Engineer: The target is RelE, the mRNA-degrading endonuclease of the RelBE toxin-antitoxin system, from Bacillota: MSYKIVLEKPAVKFLQKQPQAQRERLLRAIQGLPDNGDIKPMSGHSNLFRLRVGSYRVIYTIEGILLIVRVLTIGNRGDVYK

The starting binder is a nanobody, numbered sequentially along its chain: EVQLVESGGGLVQPGGSLRLSCAASGVTSDNAAMGWFRQAPGKGREFVATHIQTRTDSRTNYADSVKGRFTISRDNAGNSVYLQMNSLRAEDTAVYYCLFRTKSFLLTNFYIAYWGQGTQVTVSS

Folding the sequences together gives this model.
């Protein structure tokens, strides 16, 4: 049983701004959610998780009843060329 | 572009009823899911109900907290979704958001979520 990946609008916009190589890297890593990747729960927030992909951070929730990973936003620290 | 407009929120006493509506425009997907989420003050957005229309069938799902009290439905064209809320409780107080989910053409197995502006439901004695 596999999860569907649902991208929120901020995540779609961020991906569209990235160079193709980085976009593909991000999408492959996101495609492994919720089971794979450098994942940690976010302190102080229920049902929020962070996937780290190099210098990128992917913020998401799991809607277990619906078998959905919902990607809320993607960010990058210290990377100026994005 | 997809836009969603919710309506039907308001102030109601405990035990009362409200009917929420959500009209979608700019939609072109045959296999779209529509639904409702809600957000109470200081909390994250939580699932309420979803309606998935396929070519031959439809499926509904409800959060345990609303089963038996809320009913989701969809018009014949599939562009509007409704939430009938009965036996309302103070804990149902929240902003209710309509969700439209459609397949993304960016990659296979990826979907895009669209949200409405939200409609306030307040249950107060």
């Amino acid at each position: 049983m596999s999860y569907k990946i649902v991208l929120e609008k901020p995540a779609v916009k961020f991906l569209q701004k990235q160079p193709q190589a980085q976009r593909e890297r991000l999408l492959r890593a996101i495609q492994g959610l919720p089971d794979n990747g450098d994942i940690k729960p976010m302190s102080g927030h229920s049902n929020l998780f962070r996937l780290r992909v190099g210098s990128y951070r992917v913020i998401y929730t799991i809607e277990g009843i619906l078998l959905i990973v919902r990607v809320l936003t993607i960010g990058n620290r210290g990377d100026v060329y994005k | 572009e997809v836009q969603l407009v919710e309506s039907g929120g308001g102030l109601v006493q405990p035990g009362g009823s409200l009917r929420l509506s959500c009209a979608a425009s700019g939609v072109t997907s045959d296999n779209a899911a529509m639904g409702w989420f809600r957000q109470a003050p200081g909390k994250g957005r939580e699932f309420v109900a979803t309606h998935i229309q396929t070519r031959t069938d439809s499926r509904t799902n409800y959060a345990d907290s609303v089963k038996g009290r809320f009913t989701i439905s969809r018009d014949n064209a599939g562009n509007s979704v409704y939430l009938q809320m009965n036996s309302l409780r103070a804990e149902d107080t929240a902003v209710y958001y309509c969700l439209f989910r459609t397949k993304s053409f960016l990659l296979t197995n990826f979907y895009i979520a669209y949200w409405g502006q939200g409609t306030q439901v307040t249950v107060s004695s």

Which site are we discussing?

Analyst: It spans the target's strand from K4 to L7, strand residues between E63 and R70, and helical residues including V12, L15, L27 and Q31. The starting nanobody has no reliable placement on the target. Every structure and outcome here is computed, and none is measured.

Engineer: The first variant is I112T, in the binder's CDR3, with no known contacts to lose. Is it predicted to bind less or more avidly than the start?

Analyst: Less avidly. It also lacks a dependable pose, so contacts can't explain the drop.

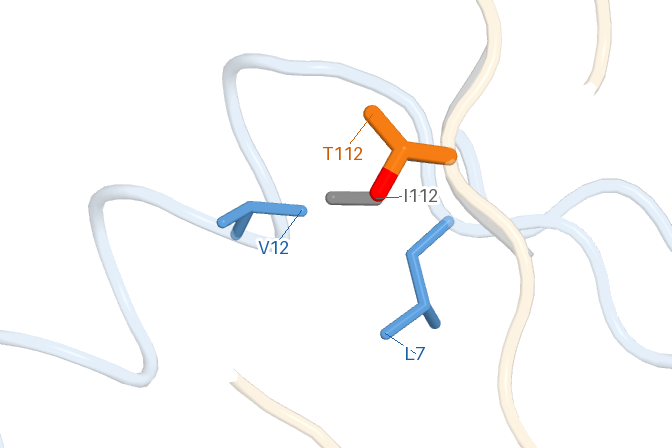
I112T near target L7 and V12, with the old side chain gray, the new one orange and target residues blue. In every panel, a dashed line is a polar contact in that particular model; the text goes by what most predictions agree on, which may be fewer bonds.

Engineer: If N109S goes into CDR3, again with no established contacts, is the modelled complex more or less stable?

Analyst: About equally stable, and still uncertainly placed. The start remains the working design.

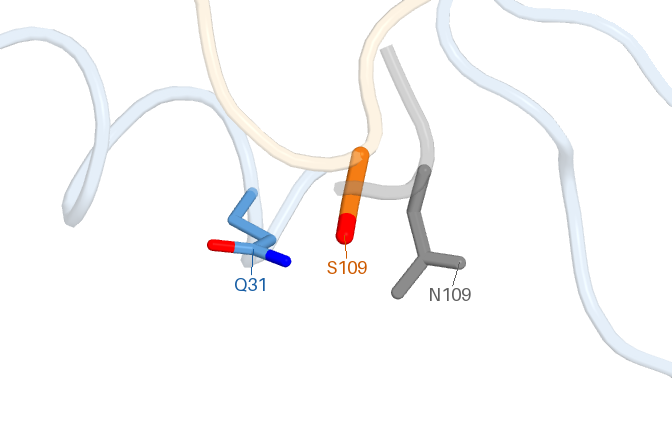
N109S with target Q31.

Engineer: A113, also in CDR3, has no defined partner either. Should A113W be avoided?

Analyst: Yes, predicted binding drops. Tryptophan is far bulkier, but without a trustworthy pose the cause stays open.

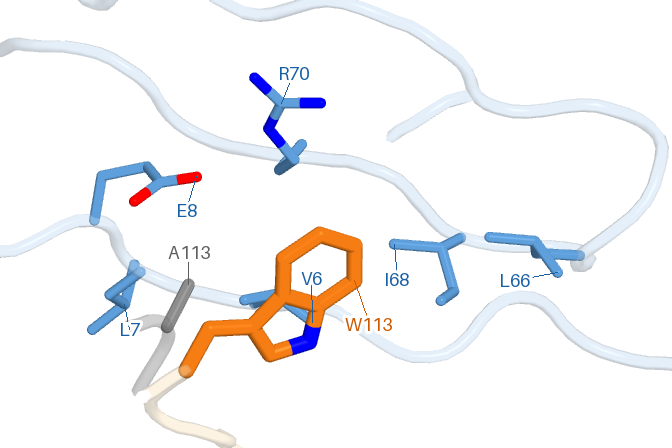
A113W with target V6, L7, E8 and R70.

Engineer: Next is R101M, at another unplaced CDR3 residue. True or false: predicted binding falls below that of the start.

Analyst: False; it is far better, and this becomes the working design. The nanobody now docks convincingly, with M101 against target V6 and I68. A flexible, nonpolar side chain probably suits this hydrophobic patch better than a positive one, especially with the target's K4 nearby.

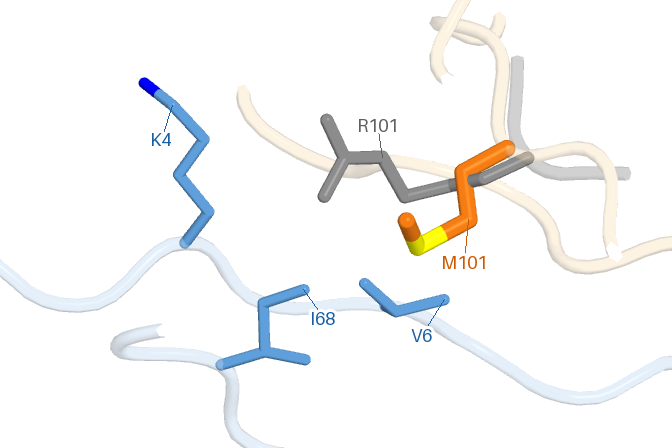
R101M with target K4, V6 and I68.

Engineer: Binder I112 now rests on target V12, and A113 makes a backbone hydrogen bond with target L7. Is I112G/A113K expected to bind less or more avidly?

Analyst: Far less avidly, and the pose becomes unreliable again. Glycine removes a hydrophobic side chain, while lysine adds length and charge beside the target's strand. Either or both could be responsible.

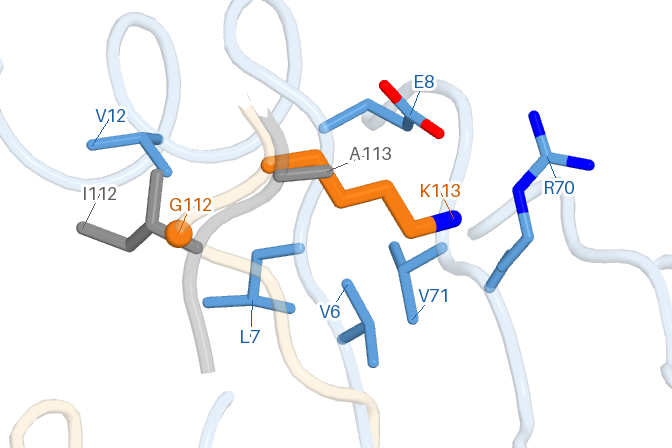
I112G/A113K laid onto the earlier design's pose, with target V6, L7, E8, V12 and R70.

Engineer: A33, in CDR1, has no consistent contact with the target. With A33L, is the modelled complex more or less stable?

Analyst: More stable, so the working design is now R101M/A33L. L33 just grazes target I68, and binder R59 comes near the like-charged target K4. Leucine may extend the nonpolar surface around M101, though so light a contact explains little.

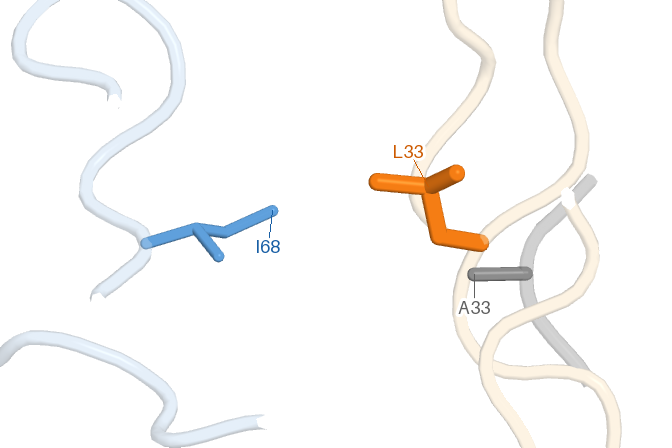
A33L with target I68.

Engineer: L33 grazes I68, and CDR3's F110 lies among target I5, L7, L27, I30 and Q31. Should L33H/F110Y be avoided?

Analyst: Yes, predicted binding drops sharply. Y110 hydrogen-bonds to Q31 and the backbone of L27 but loses I30. H33 only brushes target K4, and binder D57 loses its salt bridge to that lysine. Both substitutions add polarity near hydrophobic residues, which may be the cost, but their effects can't be separated.

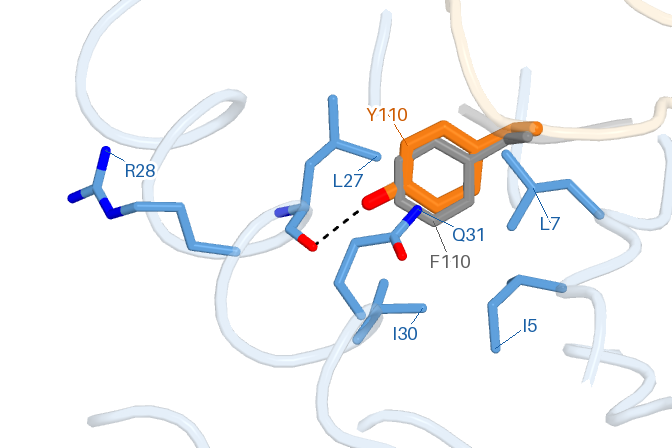
F110Y with target I5, L7, L27, I30 and Q31.

Engineer: T50, in CDR2, sits against target L66. True or false: with T50W, predicted binding is weaker than the working design's.

Analyst: True. W50 still meets L66 and finds no new partner, while binder L33 now touches target K4. The large ring may nudge the interface out of its better fit.

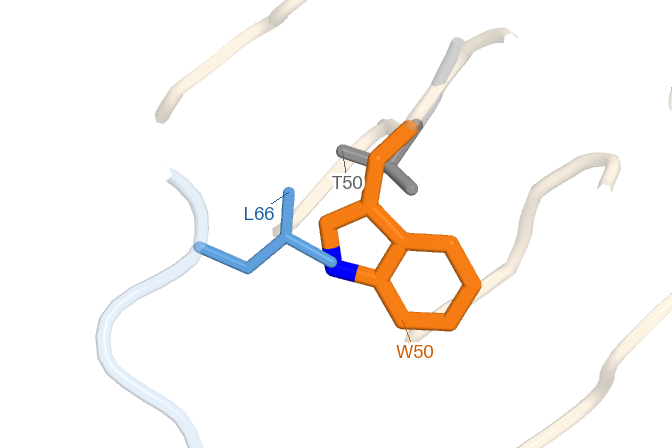
T50W with target L66.

Engineer: CDR3's Y111 lies over target K4 and V6, and its backbone hydrogen-bonds with target I5 and L7. Is Y111N predicted to bind less or more avidly?

Analyst: Far less avidly. The backbone bonds and V6 contact survive, but neither N111 nor binder D57 touches K4. Backbone pairing seems insufficient without a broad side chain covering the strand.

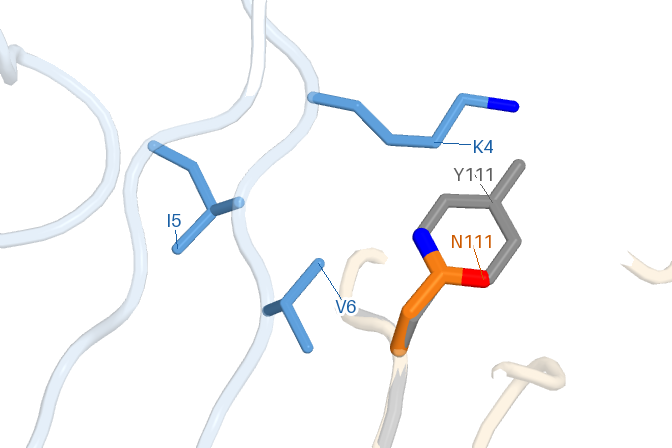
Y111N with target K4, I5 and V6.

Engineer: If F110W alone goes in, where phenylalanine meets target I5, L7, L27, I30 and Q31, is the modelled complex more or less stable?

Analyst: Less stable. Tryptophan reaches the same residues, but binder A113 loses touch with target E8. The larger ring may displace the loop, although the contacts barely distinguish the two designs.

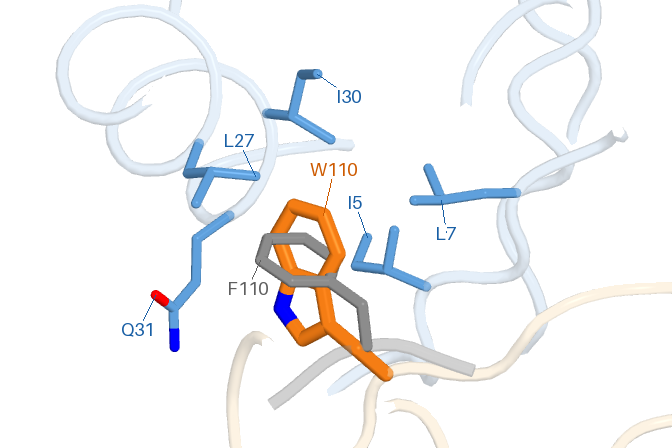
F110W with target I5, L7, L27, I30 and Q31.

Engineer: Binder A113 touches target E8 and bonds to L7 through its backbone. Should A113E be avoided?

Analyst: Yes, predicted binding falls steeply. E113 touches target V6 and forms a salt bridge with R70, but it sits near the negative E8, and the backbone bond is gone. Binder F37 also loses target E63, and D57 its salt bridge to K4. Repulsion and disturbed strand pairing probably outweigh the new ion pair.

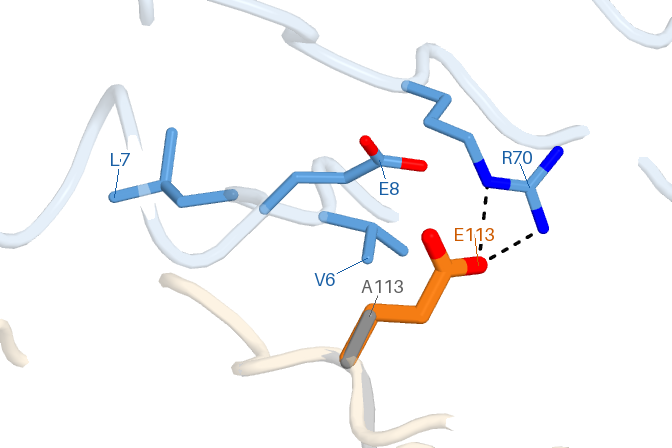
A113E with target V6, L7, E8 and R70.

Engineer: Back to binder Y111, over target K4 and V6. True or false: Y111E is expected to bind less well.

Analyst: True, by a wide margin. E111 keeps the backbone bonds and forms a salt bridge with K4, while binder D57 loses its own. The V6 contact disappears. As with asparagine, a smaller polar side chain seems a poor replacement for the ring.

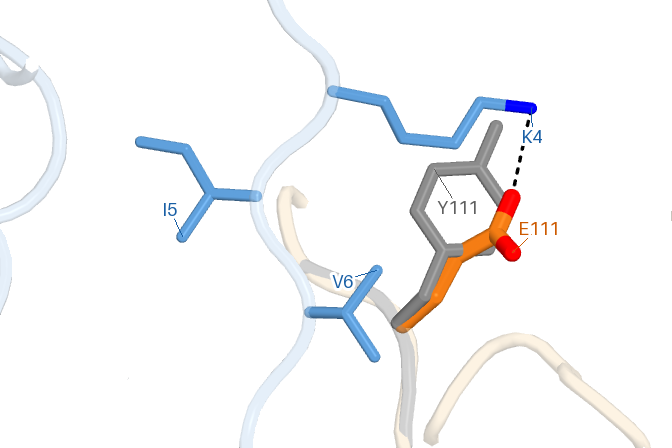
Y111E with target K4, I5 and V6.

Engineer: CDR2's I52 brushes target K4, L66 and I68, and CDR3's L107 touches target L27. Is I52D/L107F predicted to bind less or more avidly?

Analyst: More avidly, and both substitutions join the working design. F107 reaches L7, V12, L15 and R23 as well as L27, while D52 has no lasting contact. In the framework, F37 gains target L66 and R70, and F47 gains I65, although binder D57 lets go of K4. The ring filling a largely hydrophobic hollow is a plausible reason, but neither substitution is tested alone.

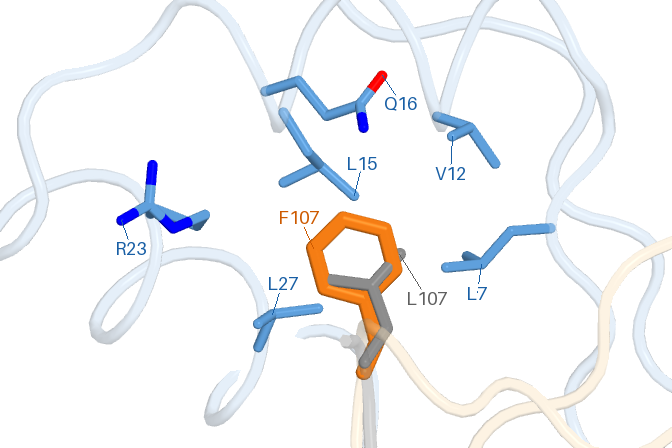
L107F with target L7, V12, L15, Q16, R23 and L27.

Engineer: Binder M101 contacts target V6 and I68, and I112 now skims target V6, L7 and V12. With M101L/I112Y, is the modelled complex more or less stable?

Analyst: Much less stable. L101 keeps V6 but loses I68, and Y112 rests on V12. Binder A113 loses its backbone bond to L7, and F37 loses target R70. Leucine may lack the reach, or tyrosine may lift the loop from the strand; this pair can't tell us which.

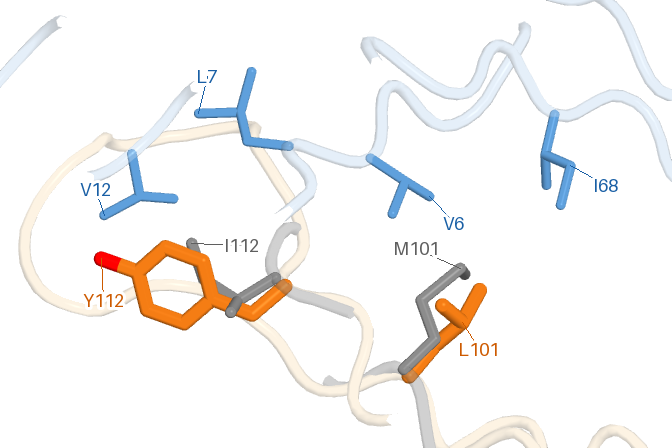
M101L/I112Y with target V6, L7, V12 and I68.

Engineer: CDR2's R59 lightly touches target L67, and I112 skims V6, L7 and V12. Should R59G/I112G be avoided?

Analyst: Yes, expected binding drops greatly. G59 has no stable contact and G112 no longer reaches V12. Binder R55 leaves target K4, which M101 now touches, and F37 leaves R70. The glycines may loosen their loops. Every variant that replaces I112 fares worse, though only I112T changes it alone.

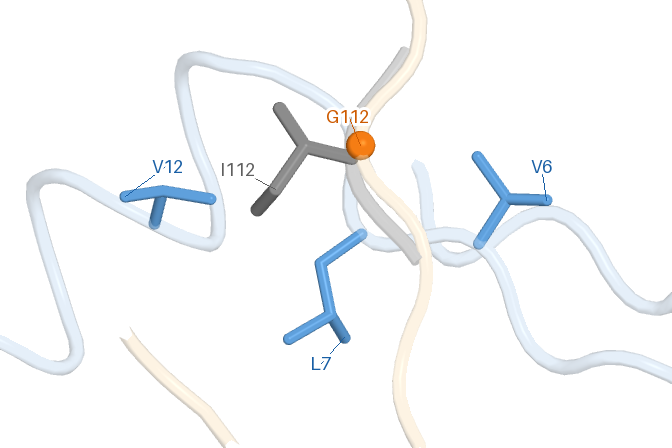
I112G with target V6, L7 and V12.

Engineer: Binder F110 still sits among target I5, L7, L27, I30 and Q31. True or false: F110K lowers predicted binding.

Analyst: True. Lysine hydrogen-bonds to Q31 but loses I30, and binder T54 and R55 come off target K4. A thin, charged chain probably fills this mostly nonpolar pocket poorly. Taken with the tryptophan result, that suggests both shape and hydrophobicity matter here.

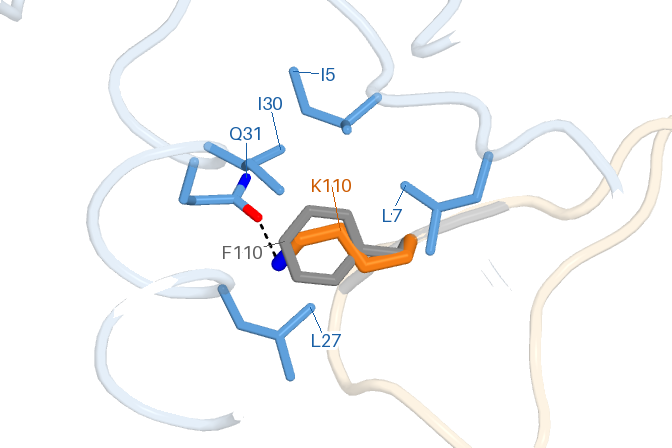
F110K with target I5, L7, L27, I30 and Q31.

Engineer: Binder L33 still only grazes target I68. Is L33D expected to bind less or more avidly?

Analyst: Less avidly. D33 forms a salt bridge with target K4, and binder T54 trades its packing against K4 for a hydrogen bond. However, binder R55 loses its bond to the backbone of target L67, and F37 loses R70. Leucine also beats alanine here, so nonpolar bulk seems more useful than charge.

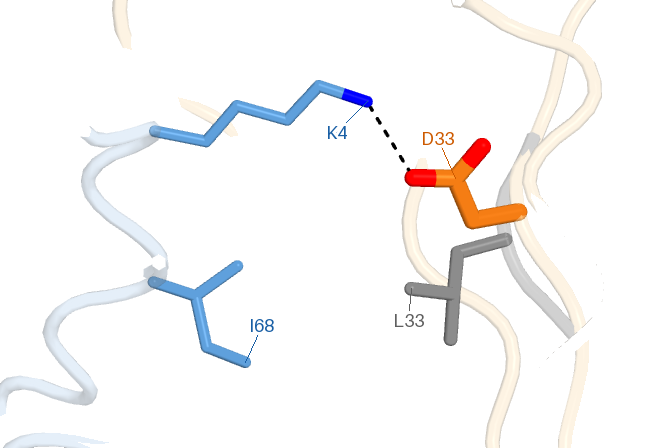
L33D with target K4 and I68.

Engineer: Binder Y111 covers target K4 and V6, while A113 touches E8 and bonds to L7. With Y111M/A113I, is the modelled complex more or less stable?

Analyst: Less stable. M111 keeps its backbone bonds and V6 but loses K4, as do binder T54 and R55. I113 touches V6 and E8 but lacks the backbone bond to L7. Hydrophobicity alone seems insufficient, though the loss can't be assigned to one position.

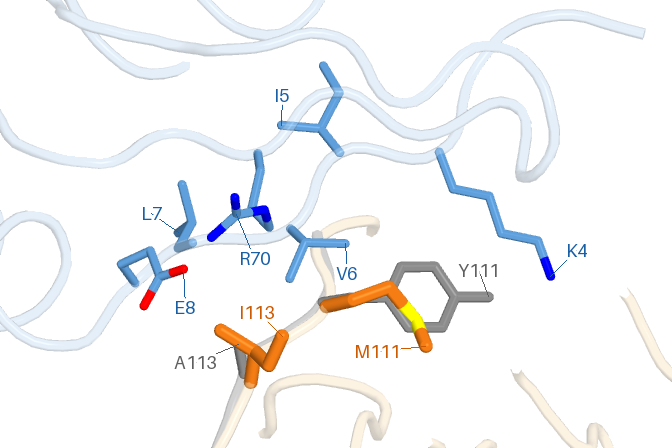
Y111M/A113I with target K4, I5, V6, L7, E8 and R70.

Engineer: Which design comes out best overall?

Analyst: It is A33L/I52D/R101M/L107F, with a confidently modelled interface and far better predicted binding than the start: EVQLVESGGGLVQPGGSLRLSCAASGVTSDNALMGWFRQAPGKGREFVATHDQTRTDSRTNYADSVKGRFTISRDNAGNSVYLQMNSLRAEDTAVYYCLFMTKSFLFTNFYIAYWGQGTQVTVSS

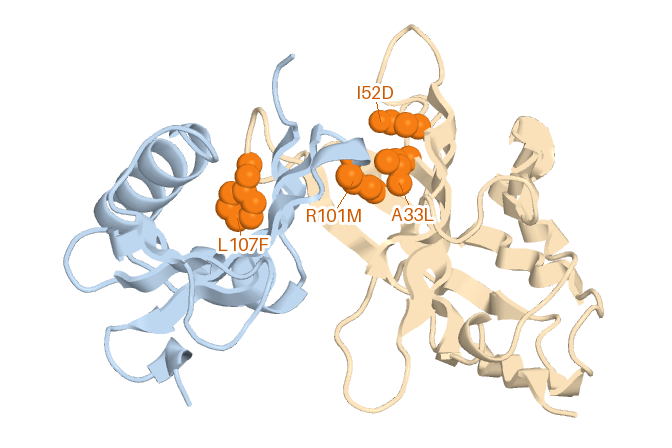
The whole final complex, with the target pale blue, the binder pale orange and side chains that differ from the start as orange spheres.

Engineer: So what does this target want from a binder?

Analyst: The predictions favor a CDR3 that pairs with the target's I5 and L7 through the backbone of binder residues 111 and 113, with well-fitted hydrophobic side chains around it. That means methionine at 101 against target V6 and I68, tyrosine at 111 over K4 and V6, and phenylalanine at 110 between the strand and L27, I30 and Q31. Phenylalanine at 107 reaches toward V12 and L15, though its gain comes paired with I52D.

They also favor keeping isoleucine at binder position 112, a small alanine at 113 and leucine at 33. Binder F37, F47, T50 and N61 gather around target L66, T54 and R55 lie against K4, and W115 meets E8 and R70. Of these supporting residues, only T50 is varied.

The predictions argue against tryptophan at 50, 110 or 113, and against charged side chains at 33, 101, 110, 111 or 113. New salt bridges to the target's K4 or R70 come with weaker predicted binding each time, apparently because they cost packing or backbone bonds that matter more.